# Designing a minibinder for a YaeF/YiiX amidase

The target is a permuted papain-like amidase of the YaeF/YiiX (C92) family from Bacteroidales, possibly a single domain of it.

Target sequence: MGFTSRVVLAADRDGAYSHVGILKRIDGKWCVIHAVPGEPDYQGDKDRVKVDAVETFFSRTRAANGAVMRVKKAPEQARRAAERALALARAGVLFDHDYDLTDTAQMYCTELIEFVYKKGGIDLSEGRLSKINIPLFNGDYLLPCDIAQSGKLCLIYKF

Starting binder: MISKKKQYKAMLEILEKILASLKNSNEIEIIKEIKKEYKKEAKKFNEEQLHEIFIFFLKFLLDLMDDENDNEEFFEKFYKEFQKLIKKLLKKN

The predicted pose of the binder on its target:
Amino acid sequence: MGFTSRVVLAADRDGAYSHVGILKRIDGKWCVIHAVPGEPDYQGDKDRVKVDAVETFFSRTRAANGAVMRVKKAPEQARRAAERALALARAGVLFDHDYDLTDTAQMYCTELIEFVYKKGGIDLSEGRLSKINIPLFNGDYLLPCDIAQSGKLCLIYKF
Amino acid sequence: MISKKKQYKAMLEILEKILASLKNSNEIEIIKEIKKEYKKEAKKFNEEQLHEIFIFFLKFLLDLMDDENDNEEFFEKFYKEFQKLIKKLLKKN
């Protein structure tokens, strides 16, 4: 029963990861729970926590590179984090932000991951932030790489 | 977009990771046969088809790493599903 507590990352080109989610097996299917802005399922849909098939998360256009990681030595806490993420998706919870730039999508996805693990006592970022030098958005932000570098994760598979 | 060469390399790497995790000789032989068949057929597939095969093996790796599926019956079922997938993709070409 240790099979639901994985962090997945994707990059759409050679470079830094741009997407992060939580892998969970739901009704016999591998799914990724994540928050990605600008991907409505219907007209009028808002940016919310969503469940996608793993092949959608790792689509050819999104995942030129990718990784699957698991939490070290905390399988029950990691399982509960994935359950928490699924509950948020089923409740239609919004991770709403005032960001207007395409690059801000990374911040939506990381906030979900940080939140659901922290509620169970796992601090994945360990206070790590990345400096962004884009006019109007200068500052320190939590990016997918800040999650991927966590000393609390170990790599299962990378491509 | 991921190139055909990169997708082919990624697929061989995932098969090697699976092989490295196995101790059962029959399971090892199944994966070796899959690898042999993939190397033979891969040139016939476009980028989207190669990606479909890659996702198929990624799902298998995830199932295997959950510790519930370490038996010969699981590997034999996987091999049959791989053969069905290859056959399906070859029909479209």

All structures and effects on binding described here are computer predictions, not measurements.

## Round 1

What happens when we reverse a charge in the binder's third helix, with K to E at position 59? Computed binding holds about level, and the starting design remains the current lead.

K59 rests against the target's W30 and V54 and forms a salt bridge with its E55. Glutamate keeps the packing but sets a negative charge beside E55. Apparently that salt bridge contributes little.

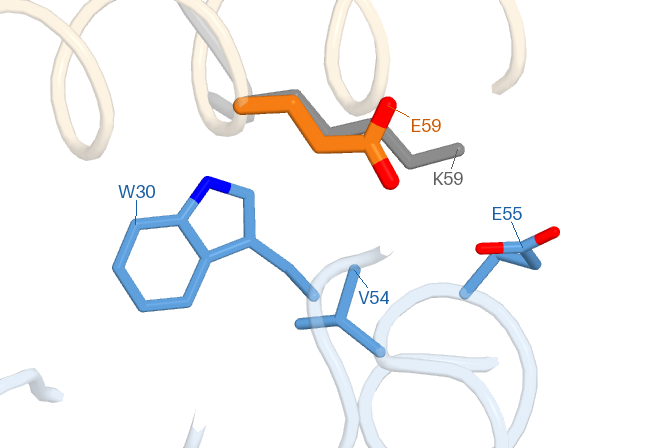
K to E at binder position 59 near target W30, V54 and E55, with the old side chain gray, the new one orange and target residues blue. These views use one predicted model apiece and draw its polar contacts as dashes; the text counts only contacts that most of the models share.

## Round 2

How do two tyrosines fare, M to Y at position 1 in the binder's opening loop and K to Y at position 6 in its first helix? The variant is a poorer predicted binder and is dropped.

Y1 gives up methionine's contact with target T61 and only grazes R13. K6 makes a salt bridge to target D14 and hydrogen bonds to N65 and the A64 backbone, whereas Y6 finds no lasting partner. Either mutation could be responsible.

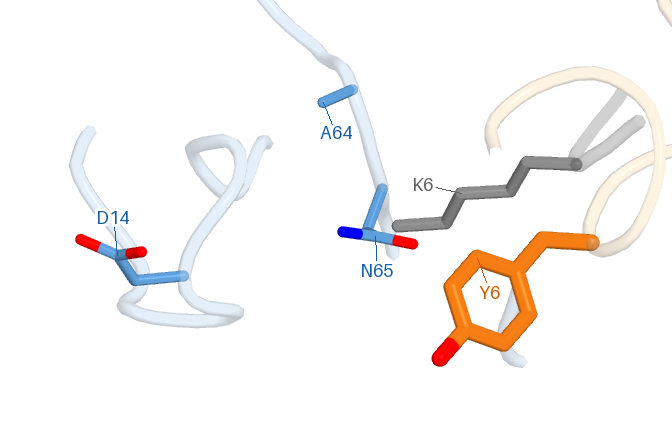
K to Y at binder position 6, with target D14, A64 and N65.

## Round 3

What about K to V at position 6, on its own? Computed binding goes down, so lysine stays.

Valine is short and nonpolar, and all three of lysine's polar links to the target disappear. This site probably needs both reach and a hydrogen-bond donor.

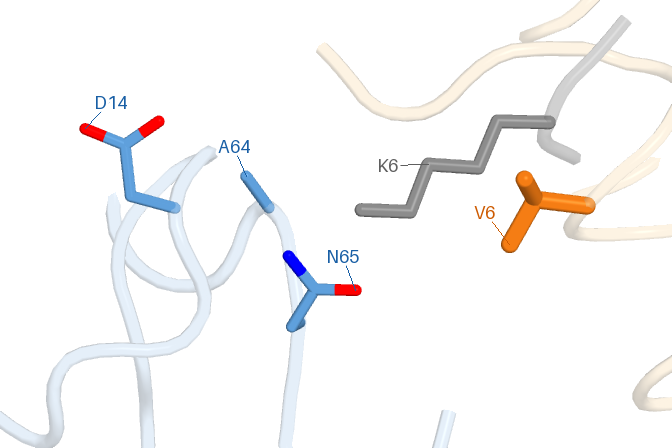
K to V at binder position 6, with target D14, A64 and N65.

## Round 4

Suppose we enlarge a side chain in the third helix, with L to W at position 62? We get a poorer predicted binder and keep leucine.

Tryptophan still touches target L23 and W30, and it adds V54. The contacts alone do not explain the loss, though the bulky ring may fit less comfortably.

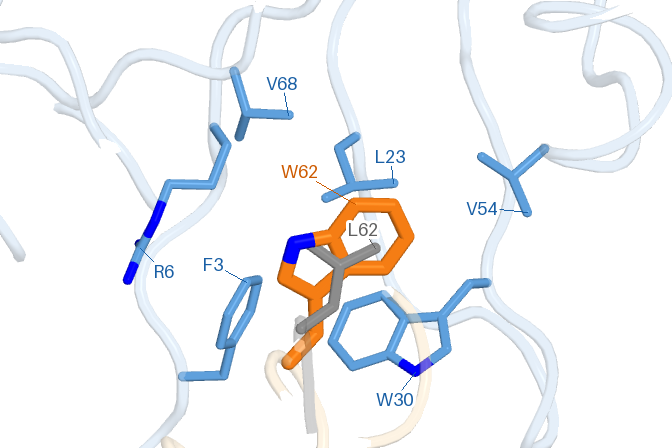
L to W at binder position 62, with target residues including L23, W30 and V54.

## Round 5

What does I to M at position 2 do in the opening loop? Computed binding goes up, and this variant becomes the current lead.

Isoleucine only brushes target R60 and A64. Methionine reaches target F159, and its backbone hydrogen-bonds to the backbone of R60. Binder E48 also settles against R60, while binder D66 leaves target W30. A flexible, unbranched side chain plausibly lets the loop lie closer to the target.

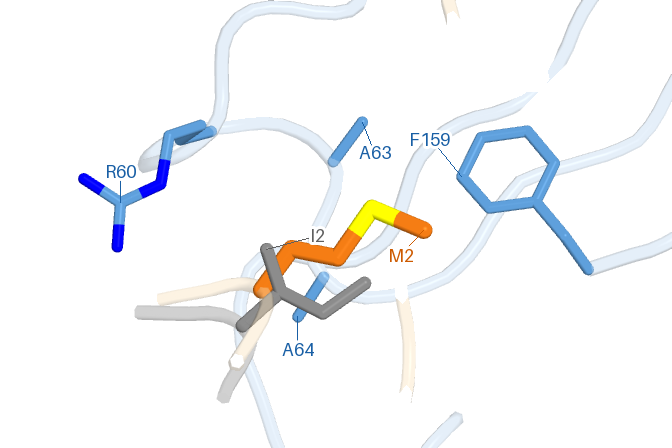
I to M at binder position 2, with target R60, A63, A64 and F159.

## Round 6

Where do I to F at position 55 and M to V at position 65, both in the third helix, take us? To a far poorer predicted binder, so neither is kept.

F55 adds target F58 to the existing contact with E55. The shorter V65 loses methionine's packing against target R6 and I156. Farther away, M2's backbone bond to target R60 breaks, and binder M1 and E47 lose contacts with the same target loop. This round cannot divide the blame.

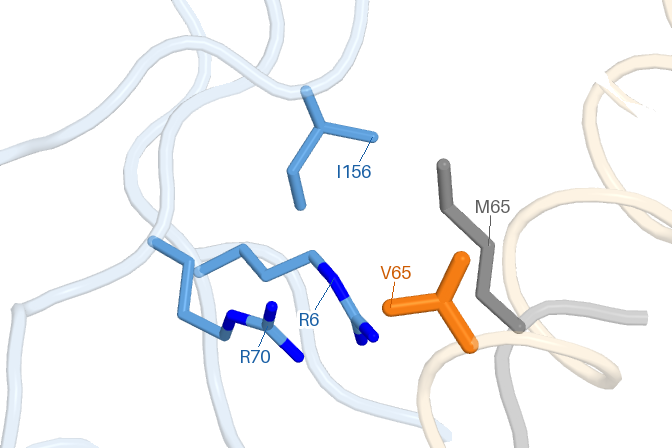
M to V at binder position 65, with target R6, R70 and I156.

## Round 7

How does the binder respond to K to R at position 6 together with L to D at position 62? Computed binding goes down sharply, and the current lead stands.

The variant cannot be placed reliably on the target, so its contacts are unknown. Putting a charge where leucine meets the hydrophobic target residues L23 and W30 is a likely cost, but arginine may contribute too.

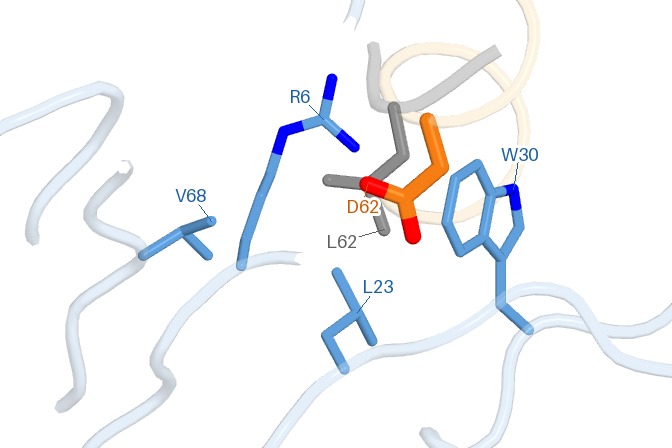
L to D at binder position 62, overlaid on the earlier design's pose, with target R6, L23, W30 and V68.

## Round 8

And M to L at position 1, paired with L to Y at position 61 in the third helix? This is a poorer predicted binder, and we set it aside.

Y61 lies against target Y157, just as leucine does. L1 keeps target R60 but loses T61, and binder M2 and E47 lose their links to R60. The opening loop seems to loosen, though either mutation could cause that.

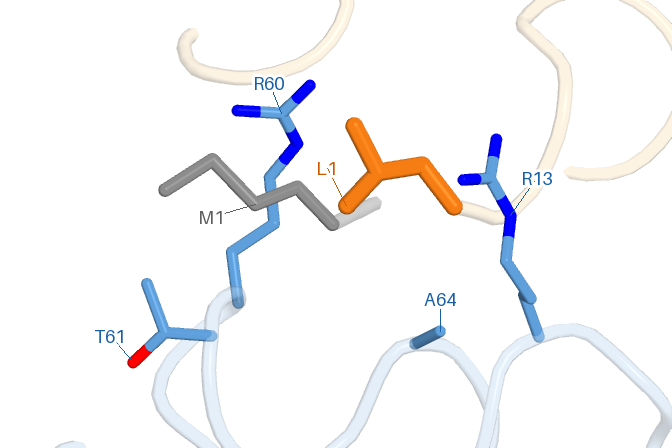
M to L at binder position 1, with target R13, R60, T61 and A64.

## Round 9

What comes of two mutations in the first helix, M to S at position 11 and I to L at position 14? The result is a better predicted binder, and both join M2 in the current lead.

Neither residue at position 11 holds on to the target, and both residues at 14 rest on target Y157. The new contact is nearby, where binder K17 now packs against target I156. The helix may sit more snugly, but we cannot credit either mutation alone.

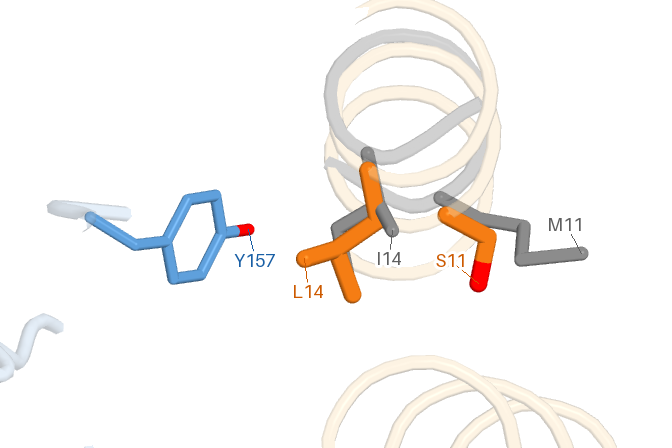
I to L at binder position 14 and M to S at position 11, with target Y157.

## Round 10

What if K to T at position 17, in the first helix, accompanies I to F at position 55? Computed binding goes down a long way, and both are discarded.

Threonine keeps target Y157 but loses lysine's packing and hydrogen bond with I156, presumably for lack of length. F55 spreads across target V54, E55, F58 and F159, while binder M1, M2 and E47 again lose links to target R60 and T61.

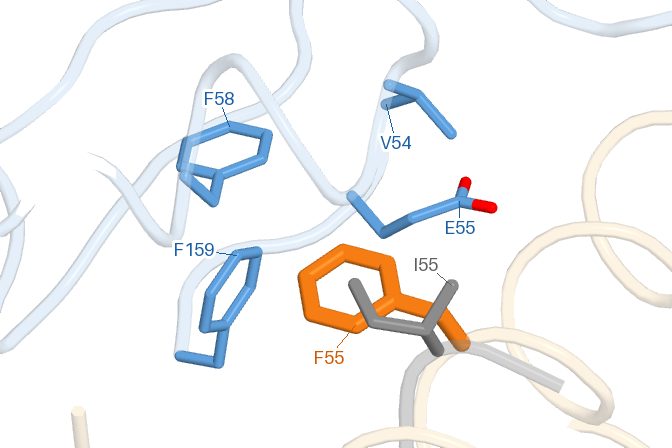
I to F at binder position 55, with target V54, E55, F58 and F159.

## Round 11

How does I to F at position 55 do alongside M to S at position 1? The pair makes a poorer predicted binder, leaving the current lead in place.

F55 touches target V54, E55 and F58. S1 trades methionine's packing for backbone hydrogen bonds to target R62 and A63, and M2's bond to R60 is lost. The new bonds may partly compensate, since this drop is smaller than in rounds 6 and 10.

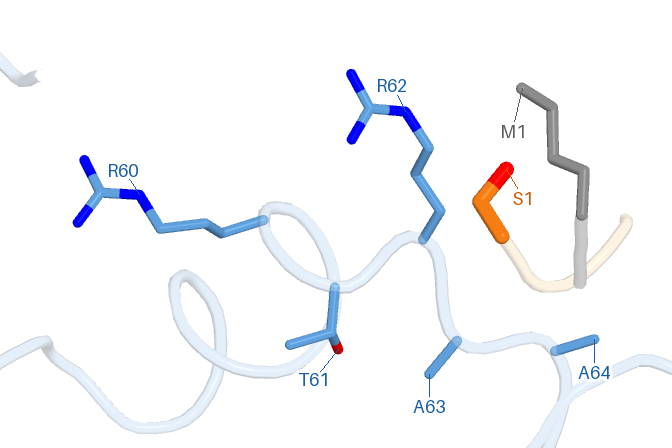
M to S at binder position 1, with target R60, T61, R62, A63 and A64.

## Round 12

What follows from K to E at position 6 plus L to F at position 14? Computed binding goes down, and neither carries forward.

Glutamate cannot donate lysine's hydrogen bonds to target A64 and N65, and it also loses contact with F159. F14 still meets target Y157, but binder K17 lets go of I156. Both ends of this stretch of helix lose contacts, so both mutations may matter.

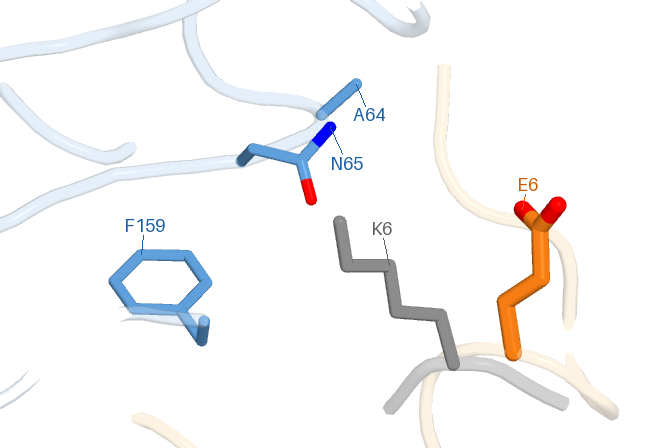
K to E at binder position 6, with target A64, N65 and F159.

## Round 13

What does I to F at position 55 do by itself? It gives a far poorer predicted binder, so isoleucine stays.

The ring touches target V54, E55, F58 and F159, where isoleucine touches only E55. Yet binder M1 loses target T61, M2 loses its bond to R60, and K17 loses its bond to I156. The ring probably acts as a wedge, gaining local contact while shifting the binder off its other anchors. This could account for much of rounds 6 and 10.

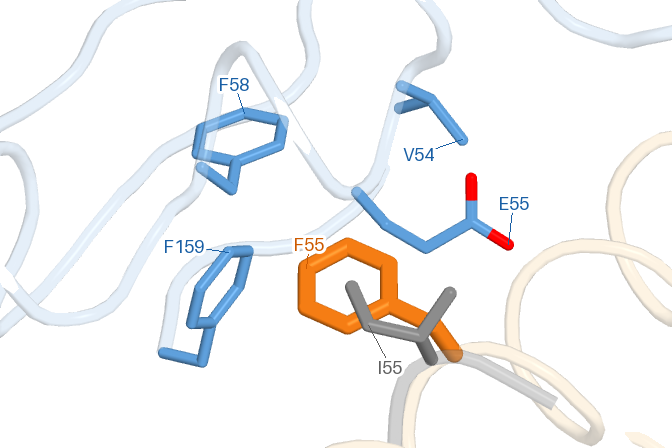
I to F at binder position 55, with target V54, E55, F58 and F159.

## Round 14

What about M to S at position 1 with K to Q at position 92, in the fourth helix? Computed binding is essentially unchanged, and we stay with the current lead.

Position 92 has no steady target partner either way. S1 only skims target R60, T61 and A64, so methionine's packing there appears dispensable. Unlike in rounds 8 and 11, M2 keeps its backbone bond.

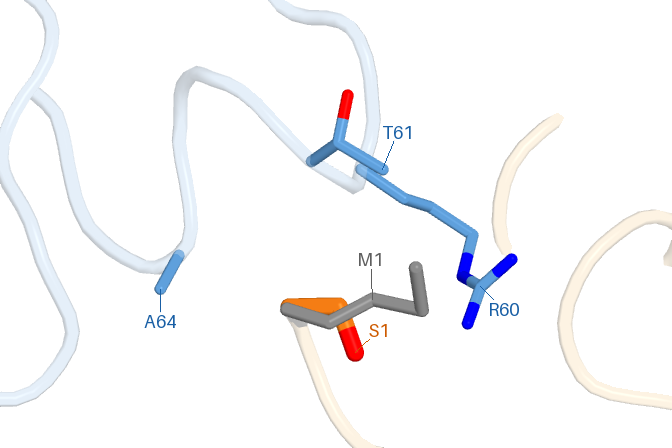
M to S at binder position 1, with target R60, T61 and A64.

## Round 15

How do K to D at position 23, in a binder loop, and H to N at position 51, in the third helix, turn out? They yield a poorer predicted binder and are not retained.

Position 23 does not engage the target. N51 preserves the hydrogen bond to the target's F58 backbone and adds one to S59, but loses histidine's packing on S59 and R60. The backbone bond to R60 also moves from binder M2 to M1. The histidine ring may help hold this region in register, although it is not tested alone.

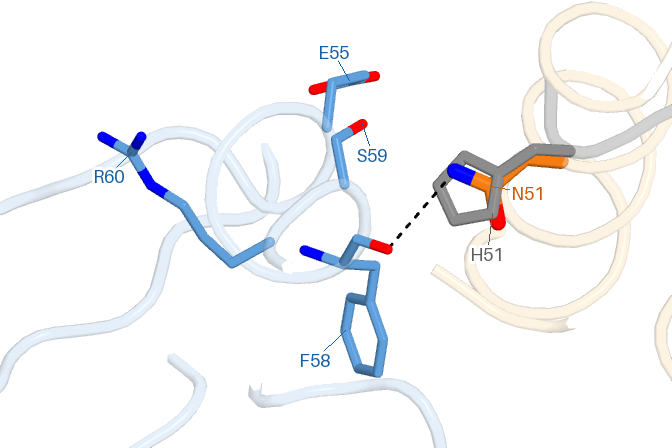
H to N at binder position 51, with target E55, F58, S59 and R60.

## Round 16

What is the effect of E to M at position 47 and L to A at position 62, both in the third helix? Computed binding goes down steeply, and the current lead is unchanged.

M47 still lies against target R60 but has no negative charge to complement it. A62 keeps target W30 and gains a backbone hydrogen bond to R6, yet loses L23, probably leaving a hydrophobic gap. Binder M1 and M2 also lose links to target R60 and T61. Either mutation may contribute.

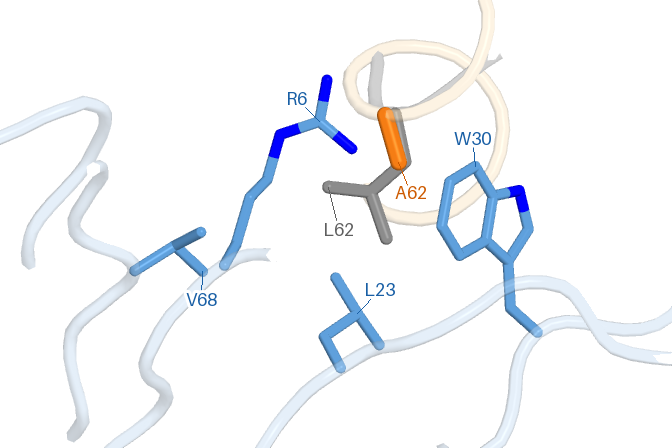
L to A at binder position 62, with target R6, L23, W30 and V68.

## What the target wants

The best design comes from round 9 and carries I to M at position 2, M to S at position 11 and I to L at position 14. It is a far better predicted binder than the start, with a confidently modelled interface.

Final binder: MMSKKKQYKASLELLEKILASLKNSNEIEIIKEIKKEYKKEAKKFNEEQLHEIFIFFLKFLLDLMDDENDNEEFFEKFYKEFQKLIKKLLKKN

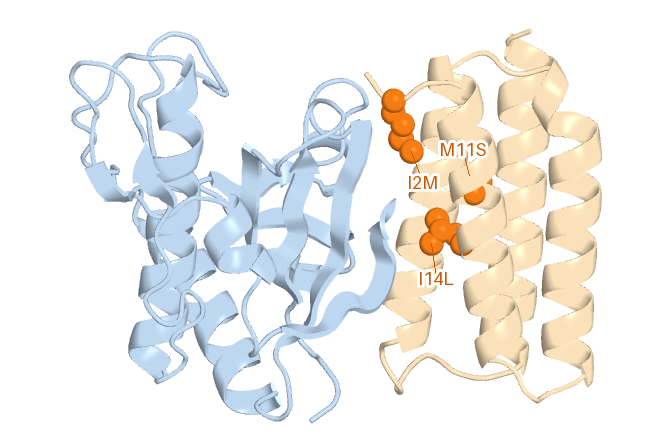
The final complex, with the target pale blue, the binder pale orange and side chains that differ from the start as orange spheres.

The predictions favor a hydrophobic core in which binder L14, F54, L58 and L61 cover target Y157, while binder L62 meets target L23 and W30. Positions 54 and 58 are never varied, so their role is inferred from contacts alone.

Around that core, they favor a flexible methionine at position 2, reaching target F159 and bonding through its backbone to R60. Binder E47, E48 and H51 surround that same arginine. Long lysines at positions 6 and 17 donate hydrogen bonds to target A64 and N65, and to I156, respectively. The side chain at position 1 and the charge at 59 seem more forgiving.

The predictions argue against phenylalanine at 55, tryptophan at 62 and valine at 6. With less certainty, because the mutations come in pairs, they also disfavor small or charged residues at 62 and other replacements for K6. Above all, they favor side chains that fit without displacing the binder's other anchors, even when a larger one would touch more of the target.